Nanobody design against SigZ

An arginine on one of the target's helices offers a positive charge in a site otherwise rich in leucines and acidic side chains. The target is the RNA polymerase sigma factor SigZ from Cesiribacter andamanensis, possibly just one domain of it, and the binder is a nanobody. Every structure here is a computed model, and every outcome is a prediction from those models, not a measurement.

Target sequence: MPPEQRLAVCLAEMLQLLPEGDRLPLQWADLEGLPQEEVARRLNMSLSGAKSRIQRARIKLRQQLEECCTVALDSGGKITDYYPKKGC

Starting nanobody: QVKLQESGGGLVQPGESLTLSCAVSVRFFVIPAMGWYRQAPGKQREMVASISLGGDTIYLDSVKGRFTVSRDNTKNTVKLQMNSLKPEDTAIYYCNAIIFEDGDFERYWGQGTQVTVSS

Computed backbone of the complex, before any changes:
Amino acid sequence: MPPEQRLAVCLAEMLQLLPEGDRLPLQWADLEGLPQEEVARRLNMSLSGAKSRIQRARIKLRQQLEECCTVALDSGGKITDYYPKKGC
Amino acid sequence: QVKLQESGGGLVQPGESLTLSCAVSVRFFVIPAMGWYRQAPGKQREMVASISLGGDTIYLDSVKGRFTVSRDNTKNTVKLQMNSLKPEDTAIYYCNAIIFEDGDFERYWGQGTQVTVSS
């Protein structure tokens, strides 16, 4: 399996573990590609509020990935692969 | 470095069709969303179509039934089939991709391709 497919699997799994209030803004903005203005409309909030919600949700997703997905690095420190950790 | 290259724009008559194509030059990254935005003179840029990695699509209401977005995940390309073109579709069309890299999502844009539908 190519590394990007392993990352896609990790990403999908970690996304499903987030509370709905974090998952839906990320799903709409980053996975489905909706403009943040439309995400704001769906959440019934201001654009600045939606941007903040999305940014906080991204941070939570990154933390989840760092805890549950092992990264492989090359000699320059660049990520080259991802593996799920057991127990997540 | 992420690079988006658009092709397929041009001048057509009402009712004709065009296909836009865009290739995203990346390896080892996920591209959760790809799509197309457009901007007509004096108007704000608007999303025309978006397609997720899983193939779920979203369209601007005014293009539903006329435009079809598709992607090839092995080539990292996105296409927009534009049928029944109208003068109102005249705009610069921008390829768009969201790339998940180093734990972060980043939105990337092409340089745009002109689509002109004569009146």
């Amino acid at each position: 399996m190519p590394p990007e497919q392993r990352l896609a699997v990790c990403l999908a799994e970690m996304l499903q573990l987030l509370p709905e209030g974090d998952r839906l803004p990320l799903q709409w903005a980053d996975l489905e590609g909706l403009p943040q203005e439309e995400v704001a409309r769906r959440l019934n909030m201001s654009l600045s509020g939606a941007k903040s919600r999305i940014q906080r949700a991204r941070i939570k997703l990154r933390q989840q990935l760092e805890e549950c997905c092992t990264v492989a690095l090359d000699s320059g420190g660049k990520i080259t692969d991802y593996y799920p950790k057991k127990g997540c | 470095q992420v690079k988006l290259q658009e092709s397929g724009g041009g001048l057509v008559q009402p009712g004709e069709s065009l296909t836009l194509s865009c290739a995203v030059s990346v390896r080892f990254f996920v591209i959760p969303a790809m799509g197309w935005y457009r901007q007509a003179p004096g108007k704000q840029r608007e999303m025309v179509a978006s397609i997720s990695l899983g193939g779920d699509t979203i369209y601007l209401d005014s293009v539903k039934g006329r435009f079809t977005v598709s992607r090839d995940n092995t080539k990292n390309t996105v296409k927009l089939q534009m049928n029944s073109l109208k003068p109102e579709d005249t705009a610069i069309y921008y390829c768009n991709a969201i790339i998940f890299e180093d734990g972060d999502f980043e939105r990337y844009w092409g340089q745009g391709t002109q689509v002109t539908v004569s009146s």

Numbering runs sequentially along each chain, without an antibody numbering scheme. Each variant is made from, and compared with, the working design, meaning the best one so far.

1. Is the variant with F28S and L53E a predicted gain or loss for binding? Seemingly a large loss. In the starting nanobody, Phe28 of CDR1 only grazes target Pro3 and Glu4, and Leu53 of CDR2 grazes target Ala8. With both made polar, the binder can no longer be placed reliably. Such faint contacts do not explain the size of the loss, and neither change can be singled out.

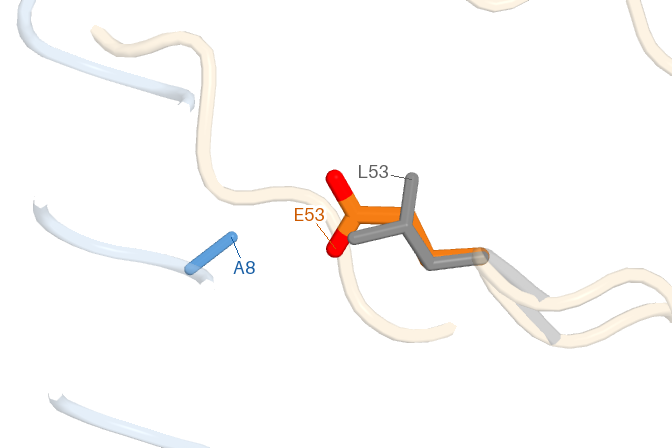
L53E near target Ala8, with the variant laid onto the earlier pose; in the close-ups the old side chain is gray, the new one orange and target residues blue. In every panel, a dashed line is a polar contact in that particular model; only those that persist from model to model count as bonds in the text.

2. Are F29Y and R107I together predicted to be deleterious to binding? Yes, severely. Phe29 of CDR1 brushes target Glu4 and Lys78, and tyrosine keeps only the touch on Glu4. Arg107 of CDR3 hydrogen-bonds to the backbone of target Gly33 and Leu34, which an isoleucine side chain cannot do. The binder shifts, and its framework residues Tyr37 and Met47 lose target Pro35 and Leu34, respectively. The missing hydrogen bonds are a plausible cause, though the changes are not separated.

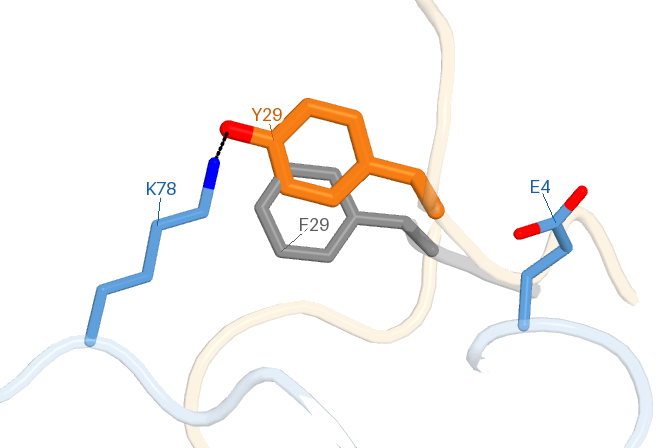
F29Y beside target Glu4 and Lys78.

3. Is R107Y expected to enhance or reduce affinity? It is expected to reduce it greatly. The bonds to the target's Gly33 and Leu34 backbone disappear, and the binder adopts another pose, with tyrosine just reaching target Ile79. Since this change comes alone, it suggests that arginine's long reach and hydrogen-bond donors help orient the starting design.

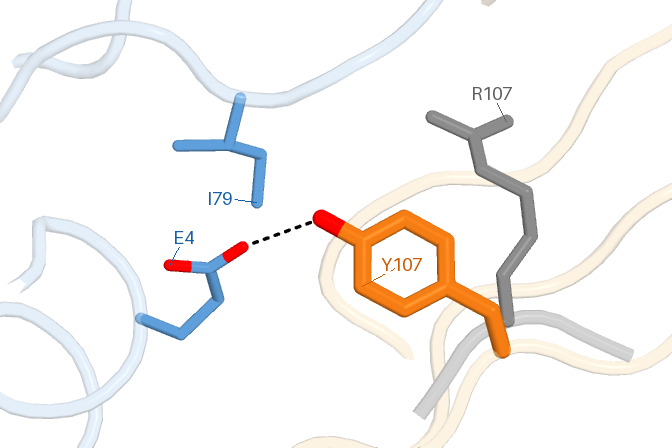
R107Y with target Glu4 and Ile79, the old binder laid onto the new pose.

4. Going by the predictions, would I regret ordering I98Y? Probably; modeled binding gets worse. Ile98 of CDR3 rests against target Asp30. Tyrosine instead lies against target Lys78 and Ile79 and hydrogen-bonds to the Ile79 backbone, in a different pose. The ring may be too large for the original spot, and its new contacts do not appear to compensate.

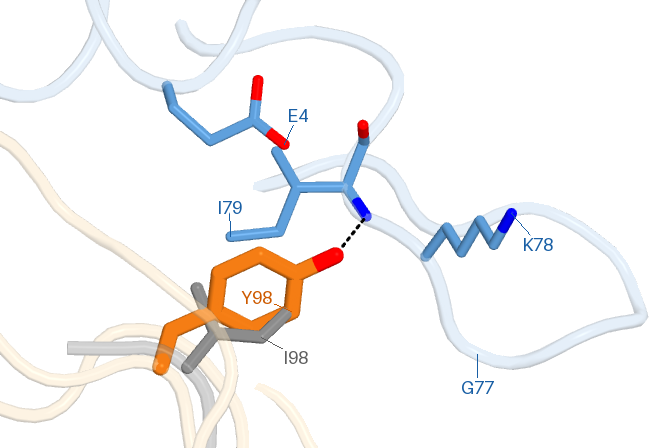
I98Y with target Glu4, Gly77, Lys78 and Ile79, the old binder laid onto the new pose.

5. Do L53Y and F105L add up to a predicted gain or loss? Seemingly a loss. Tyr53 makes firmer contact with target Ala8, and binder Arg107 gains a hydrogen bond to the backbone of target Ala29. However, Phe105 of CDR3 sits among target Leu11, Asp30, Leu31 and Leu61, whereas leucine meets only Asp30 and Arg58. Giving up that nonpolar cluster is the likelier cause, although both changes may contribute.

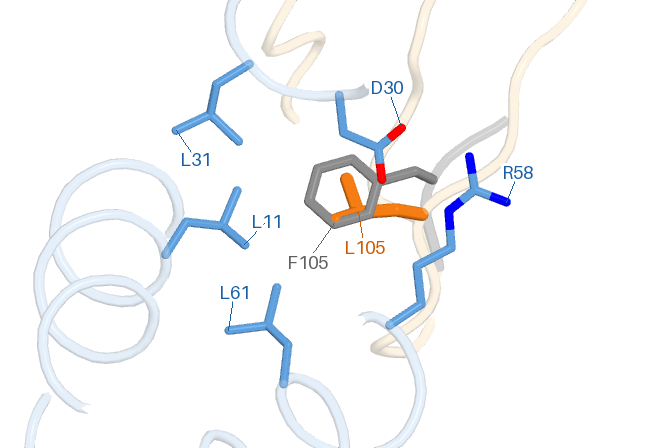
F105L among target Leu11, Asp30, Leu31, Arg58 and Leu61.

6. Is F29M deleterious to modeled binding? No; it is predicted to be advantageous, and this variant becomes the working design. Methionine only brushes target Glu4 and drops the faint contact with Lys78, so its own contacts explain little. The neighboring binder residue Phe28 now settles against Glu4, perhaps because a flexible side chain at 29 lets CDR1 sit more comfortably.

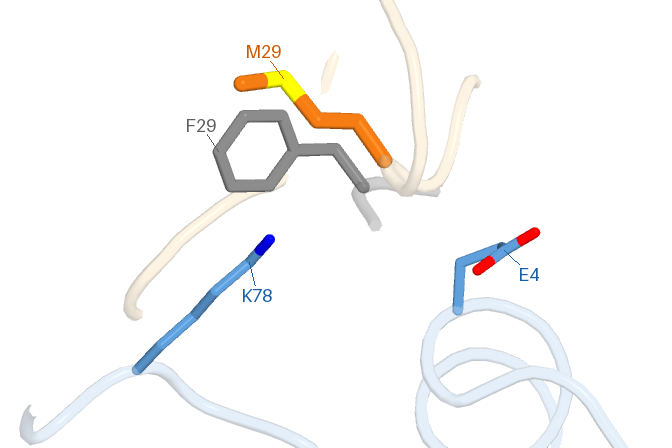
F29M beside target Glu4 and Lys78.

7. Should we expect V30Y to raise or lower affinity? It is expected to lower it. Val30 of CDR1 fits against Glu4, Leu7 and Ala8 on a target helix. Tyrosine trades Glu4 for target Leu11, while binder Phe105 loses Leu11 and binder Asp104 loses its salt bridge to target Arg62. The ring seems to crowd into space that CDR3 already uses.

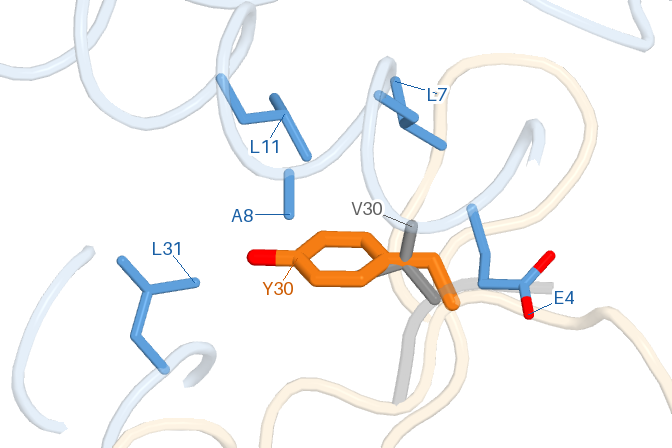
V30Y with target Glu4, Leu7, Ala8, Leu11 and Leu31.

8. Is V30I an order I would regret, as far as modeled binding goes? Probably; it is predicted to weaken. Isoleucine keeps target Leu7 and Ala8 but loses Glu4, and binder Phe28 also comes away from Glu4. Even one extra carbon appears to disturb the fit of CDR1 against this helix.

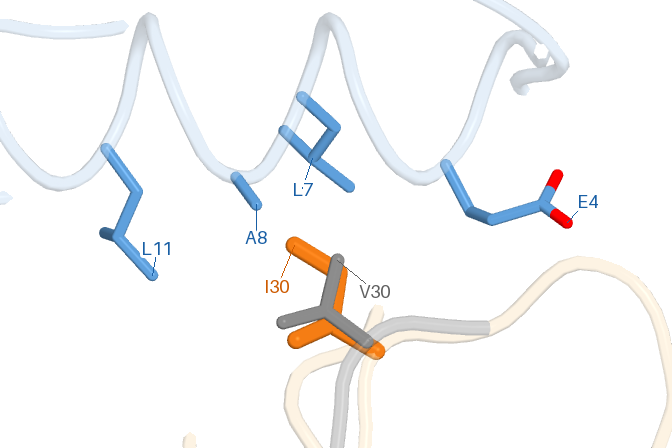
V30I with target Glu4, Leu7, Ala8 and Leu11.

9. Would you call I58Y with G103F a gain or a loss in predicted binding? Seemingly a gain, and both changes enter the working design. Gly103 of CDR3 hardly reaches target Arg62, but phenylalanine fills a pocket lined by target Leu7, Arg62, Leu65, Glu66, Cys69, Val71 and Tyr82. In CDR2, position 58 keeps target Leu34 and exchanges Glu32 for Pro35 and Glu38. Binder Ser52 now meets target Glu32, and binder Asp56 comes close to that like charge, while CDR1 loosens from target Glu4 and binder Arg107 loses its bond to Gly33. Burying the new phenylalanine looks like the main benefit, but this variant alone cannot establish that.

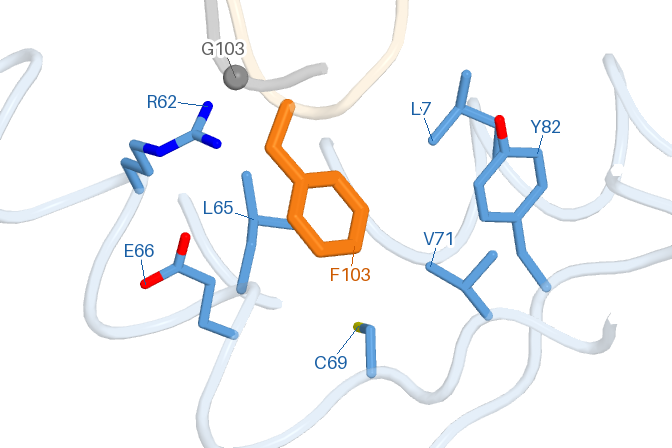
G103F among target Leu7, Arg62, Leu65, Glu66, Cys69, Val71 and Tyr82.

10. Is the pair D56M and F105G predicted to harm binding? Yes, it is deleterious. Methionine at 56 in CDR2 removes the like charge near target Glu32, which ought to help. But glycine at 105 gives up target Leu11, Asp30, Leu31 and Leu61, and binder Phe100 loses target Leu7. Binder Val30 picks up target Glu4 and Leu11, apparently too little to make up for the ring. Any benefit from D56M stays hidden.

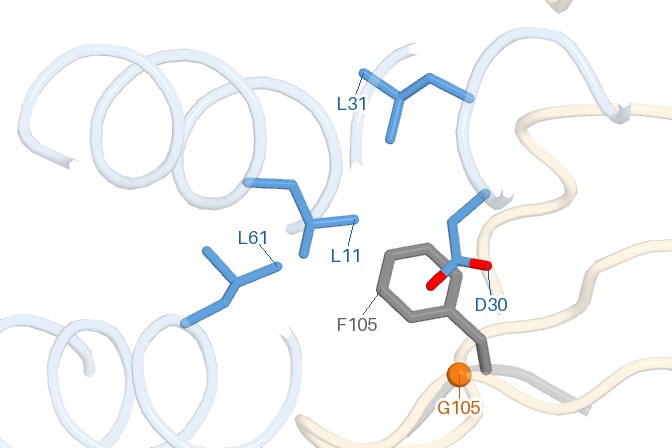
F105G with target Leu11, Asp30, Leu31 and Leu61.

11. Is I98V expected to be affinity-enhancing or affinity-reducing? It is expected to be neither, and the working design keeps isoleucine. Valine still rests against target Asp30. Elsewhere, binder Tyr58 leaves target Pro35 and Glu38 to hydrogen-bond with Glu32, with no evident net effect. Position 98 seems to accept either compact branched side chain, though it did not accept tyrosine.

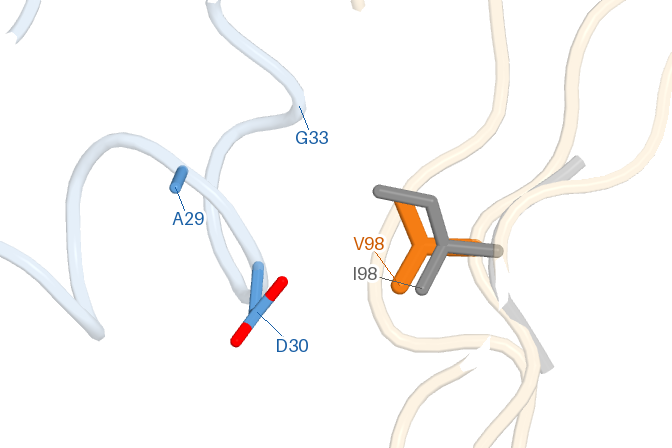
I98V beside target Ala29, Asp30 and Gly33.

12. Would the predictions make me regret ordering V30L with F103G? Probably; computed binding gets worse. Leucine at 30 touches the same target residues as valine, Leu7 and Ala8. Glycine at 103 empties the pocket and leaves only a glancing contact with target Arg62. That is the obvious suspect, but larger residues at 30 have also fared badly, so the blame may be shared.

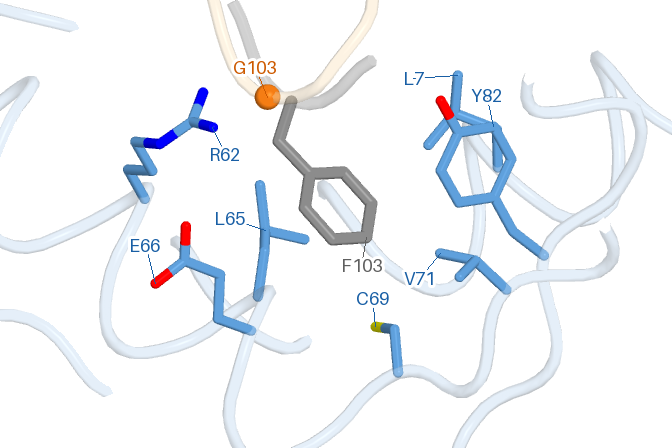
F103G with target Leu7, Arg62, Leu65, Glu66, Cys69, Val71 and Tyr82.

13. Is S50A with F105Y a gain or a loss for modeled binding? Seemingly a large loss, with no dependable pose left to inspect. Alanine removes the hydroxyl by which Ser50 of CDR2 bonds to the backbone of target Glu32. Tyrosine adds a hydroxyl to the ring that sat among target Leu11, Leu31 and Leu61, where a polar group may find no partner. Either change, or both, could be responsible.

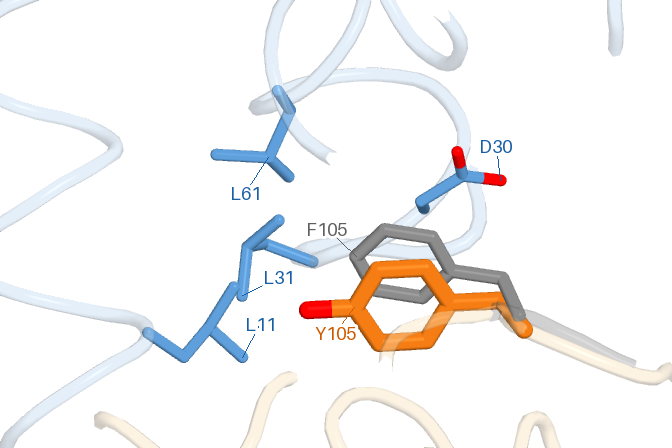
F105Y with target Leu11, Asp30, Leu31 and Leu61, the variant laid onto the earlier pose.

14. Is S52T deleterious in the predictions? No, it is about neutral, and serine stays. Both side chains at this CDR2 position lie against target Glu32. Binder Ala33 and Asp56 move away from that glutamate, while binder Tyr58 leaves target Pro35 and hydrogen-bonds to Glu32. There seems to be room for the extra methyl group, but no net reward.

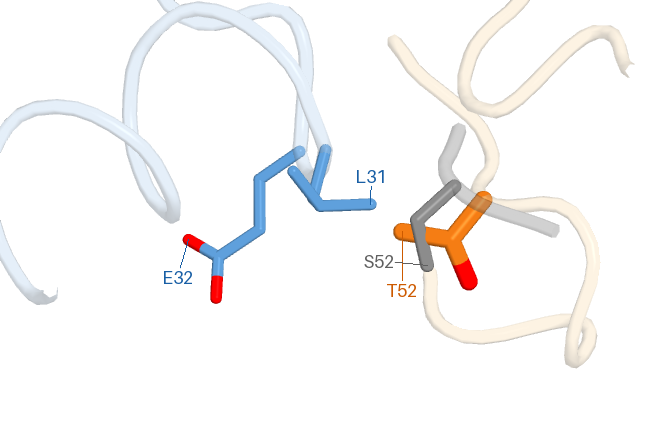
S52T beside target Leu31 and Glu32.

15. Are I98V and F103G together expected to enhance or reduce affinity? They are expected to reduce it. Val98 keeps target Asp30, while Gly103 only skims target Arg62, Ile79 and Tyr82. Because I98V was neutral alone and position 30 is unchanged this time, the loss points to the missing phenylalanine. Binder Tyr58 is still present and does not make up for the empty pocket.

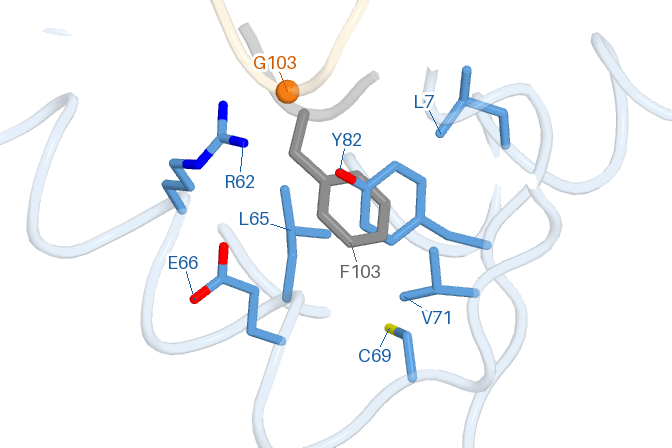
F103G with target Leu7, Arg62, Leu65, Glu66, Cys69, Val71 and Tyr82.

16. Judging by the models, would I regret ordering L53S with D104E? No, predicted binding improves, and both changes join the working design. Leu53 was only brushing target Leu31, and serine makes no lasting contact. Glu104 of CDR3 keeps the salt bridge to target Arg62 and, being one carbon longer, also lies against that side chain. Binder Phe28 and Val30 regain target Glu4. A better fit to the arginine is a plausible reason, but shedding a little-used leucine may matter too.

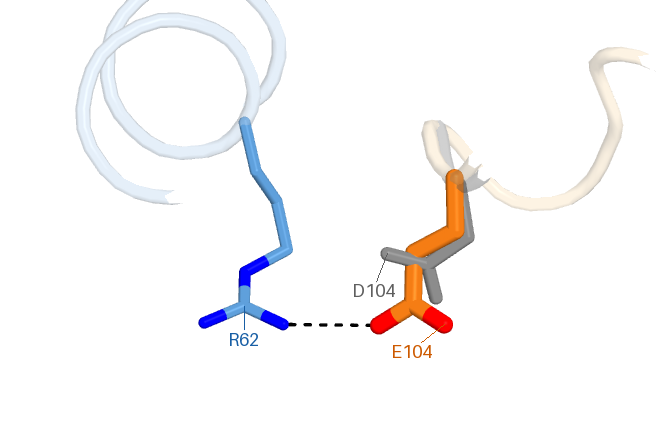
D104E beside target Arg62.

17. Does F105R count as a predicted gain or loss for binding? Seemingly a loss. Arginine forms a salt bridge with target Asp30, but it abandons target Leu11, Leu31 and Leu61 and comes near the like charge of target Arg58. Binder Phe28 and Val30 also lose target Glu4. With this change isolated, the new ion pair appears to be a poor substitute for an aromatic ring among leucines.

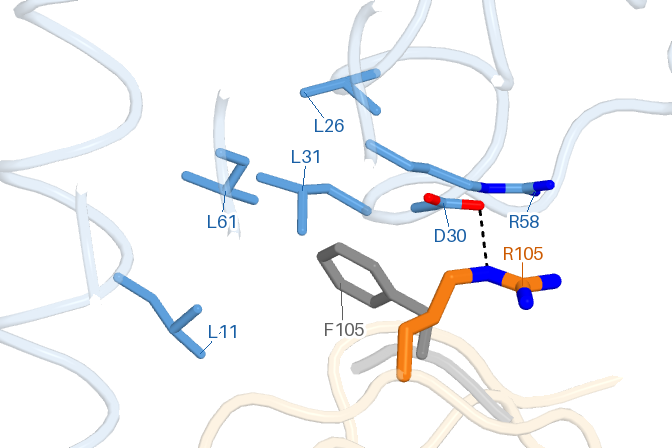
F105R with target Leu11, Leu26, Asp30, Leu31, Arg58 and Leu61.

18. Is F28P predicted to be deleterious to binding? Yes, strongly. Phe28 lies against target Glu4, whereas proline has no consistent contact with the target. Binder Val30 also loses target Leu7, and binder Ala33 loses target Glu32. Removing the ring and constraining the backbone may both upset CDR1. The earlier failure of the variant containing F28S is consistent with a role for the ring.

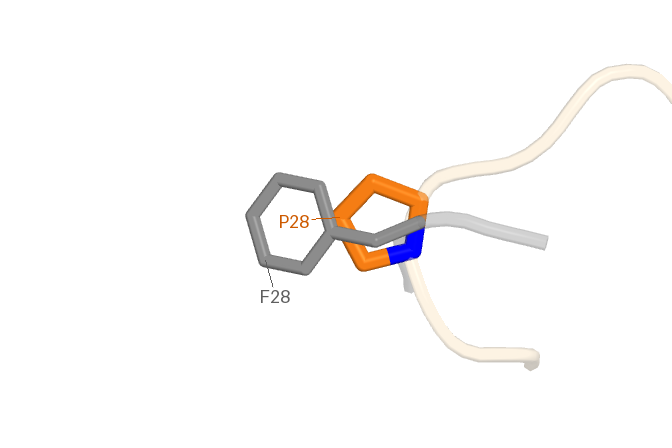
F28P, with the old binder laid onto the new pose and no target residue close enough to draw.

The best design overall is variant 16, which carries F29M, L53S, I58Y, G103F and D104E. It is predicted to bind far better than the start, and its interface is modeled with confidence.

Final nanobody: QVKLQESGGGLVQPGESLTLSCAVSVRFMVIPAMGWYRQAPGKQREMVASISSGGDTYYLDSVKGRFTVSRDNTKNTVKLQMNSLKPEDTAIYYCNAIIFEDFEFERYWGQGTQVTVSS

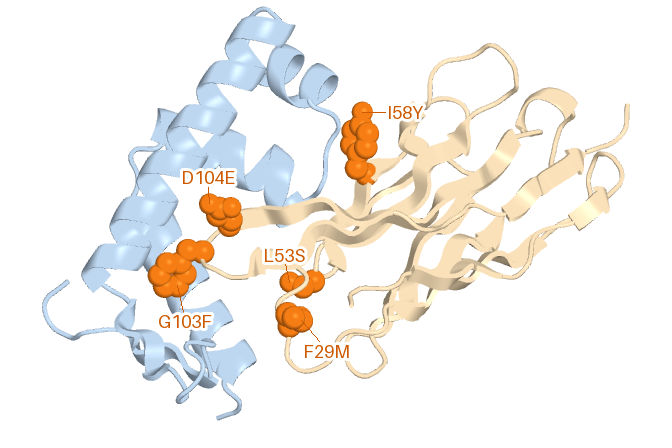
The whole final complex, with the target pale blue, the binder pale orange and the side chains that differ from the start as orange spheres.

The predictions favor a binder whose CDR3 covers the target's nonpolar surface with phenylalanines. Phe103 fills the pocket around target Leu7, Leu65, Cys69, Val71 and Tyr82, Phe105 sits among target Leu11, Leu31 and Leu61, and Phe100, never varied, spans target Leu7, Leu11 and Leu65. Beside them, an acidic residue at 104 pairs with target Arg62, with glutamate in the best design. Position 98 suits isoleucine or valine against target Asp30.

In CDR1, the models favor phenylalanine at 28, methionine at 29 and a small valine at 30, facing the target helix that bears Glu4. In CDR2, Ser50 bonds to the target's Glu32 backbone, position 52 takes serine or threonine, and Tyr58 joins framework Met47 over target Leu34 and Pro35. The individual value of binder Ser50, Ser53 and Tyr58 remains unsettled, since they were changed only in pairs.

The predictions argue against enlarging binder position 30, putting tyrosine at 98 or proline at 28, emptying the pocket at 103, or replacing Phe105. They also argue for caution with binder Arg107, which shows no steady contact in the final model but appears to help orient the starting design.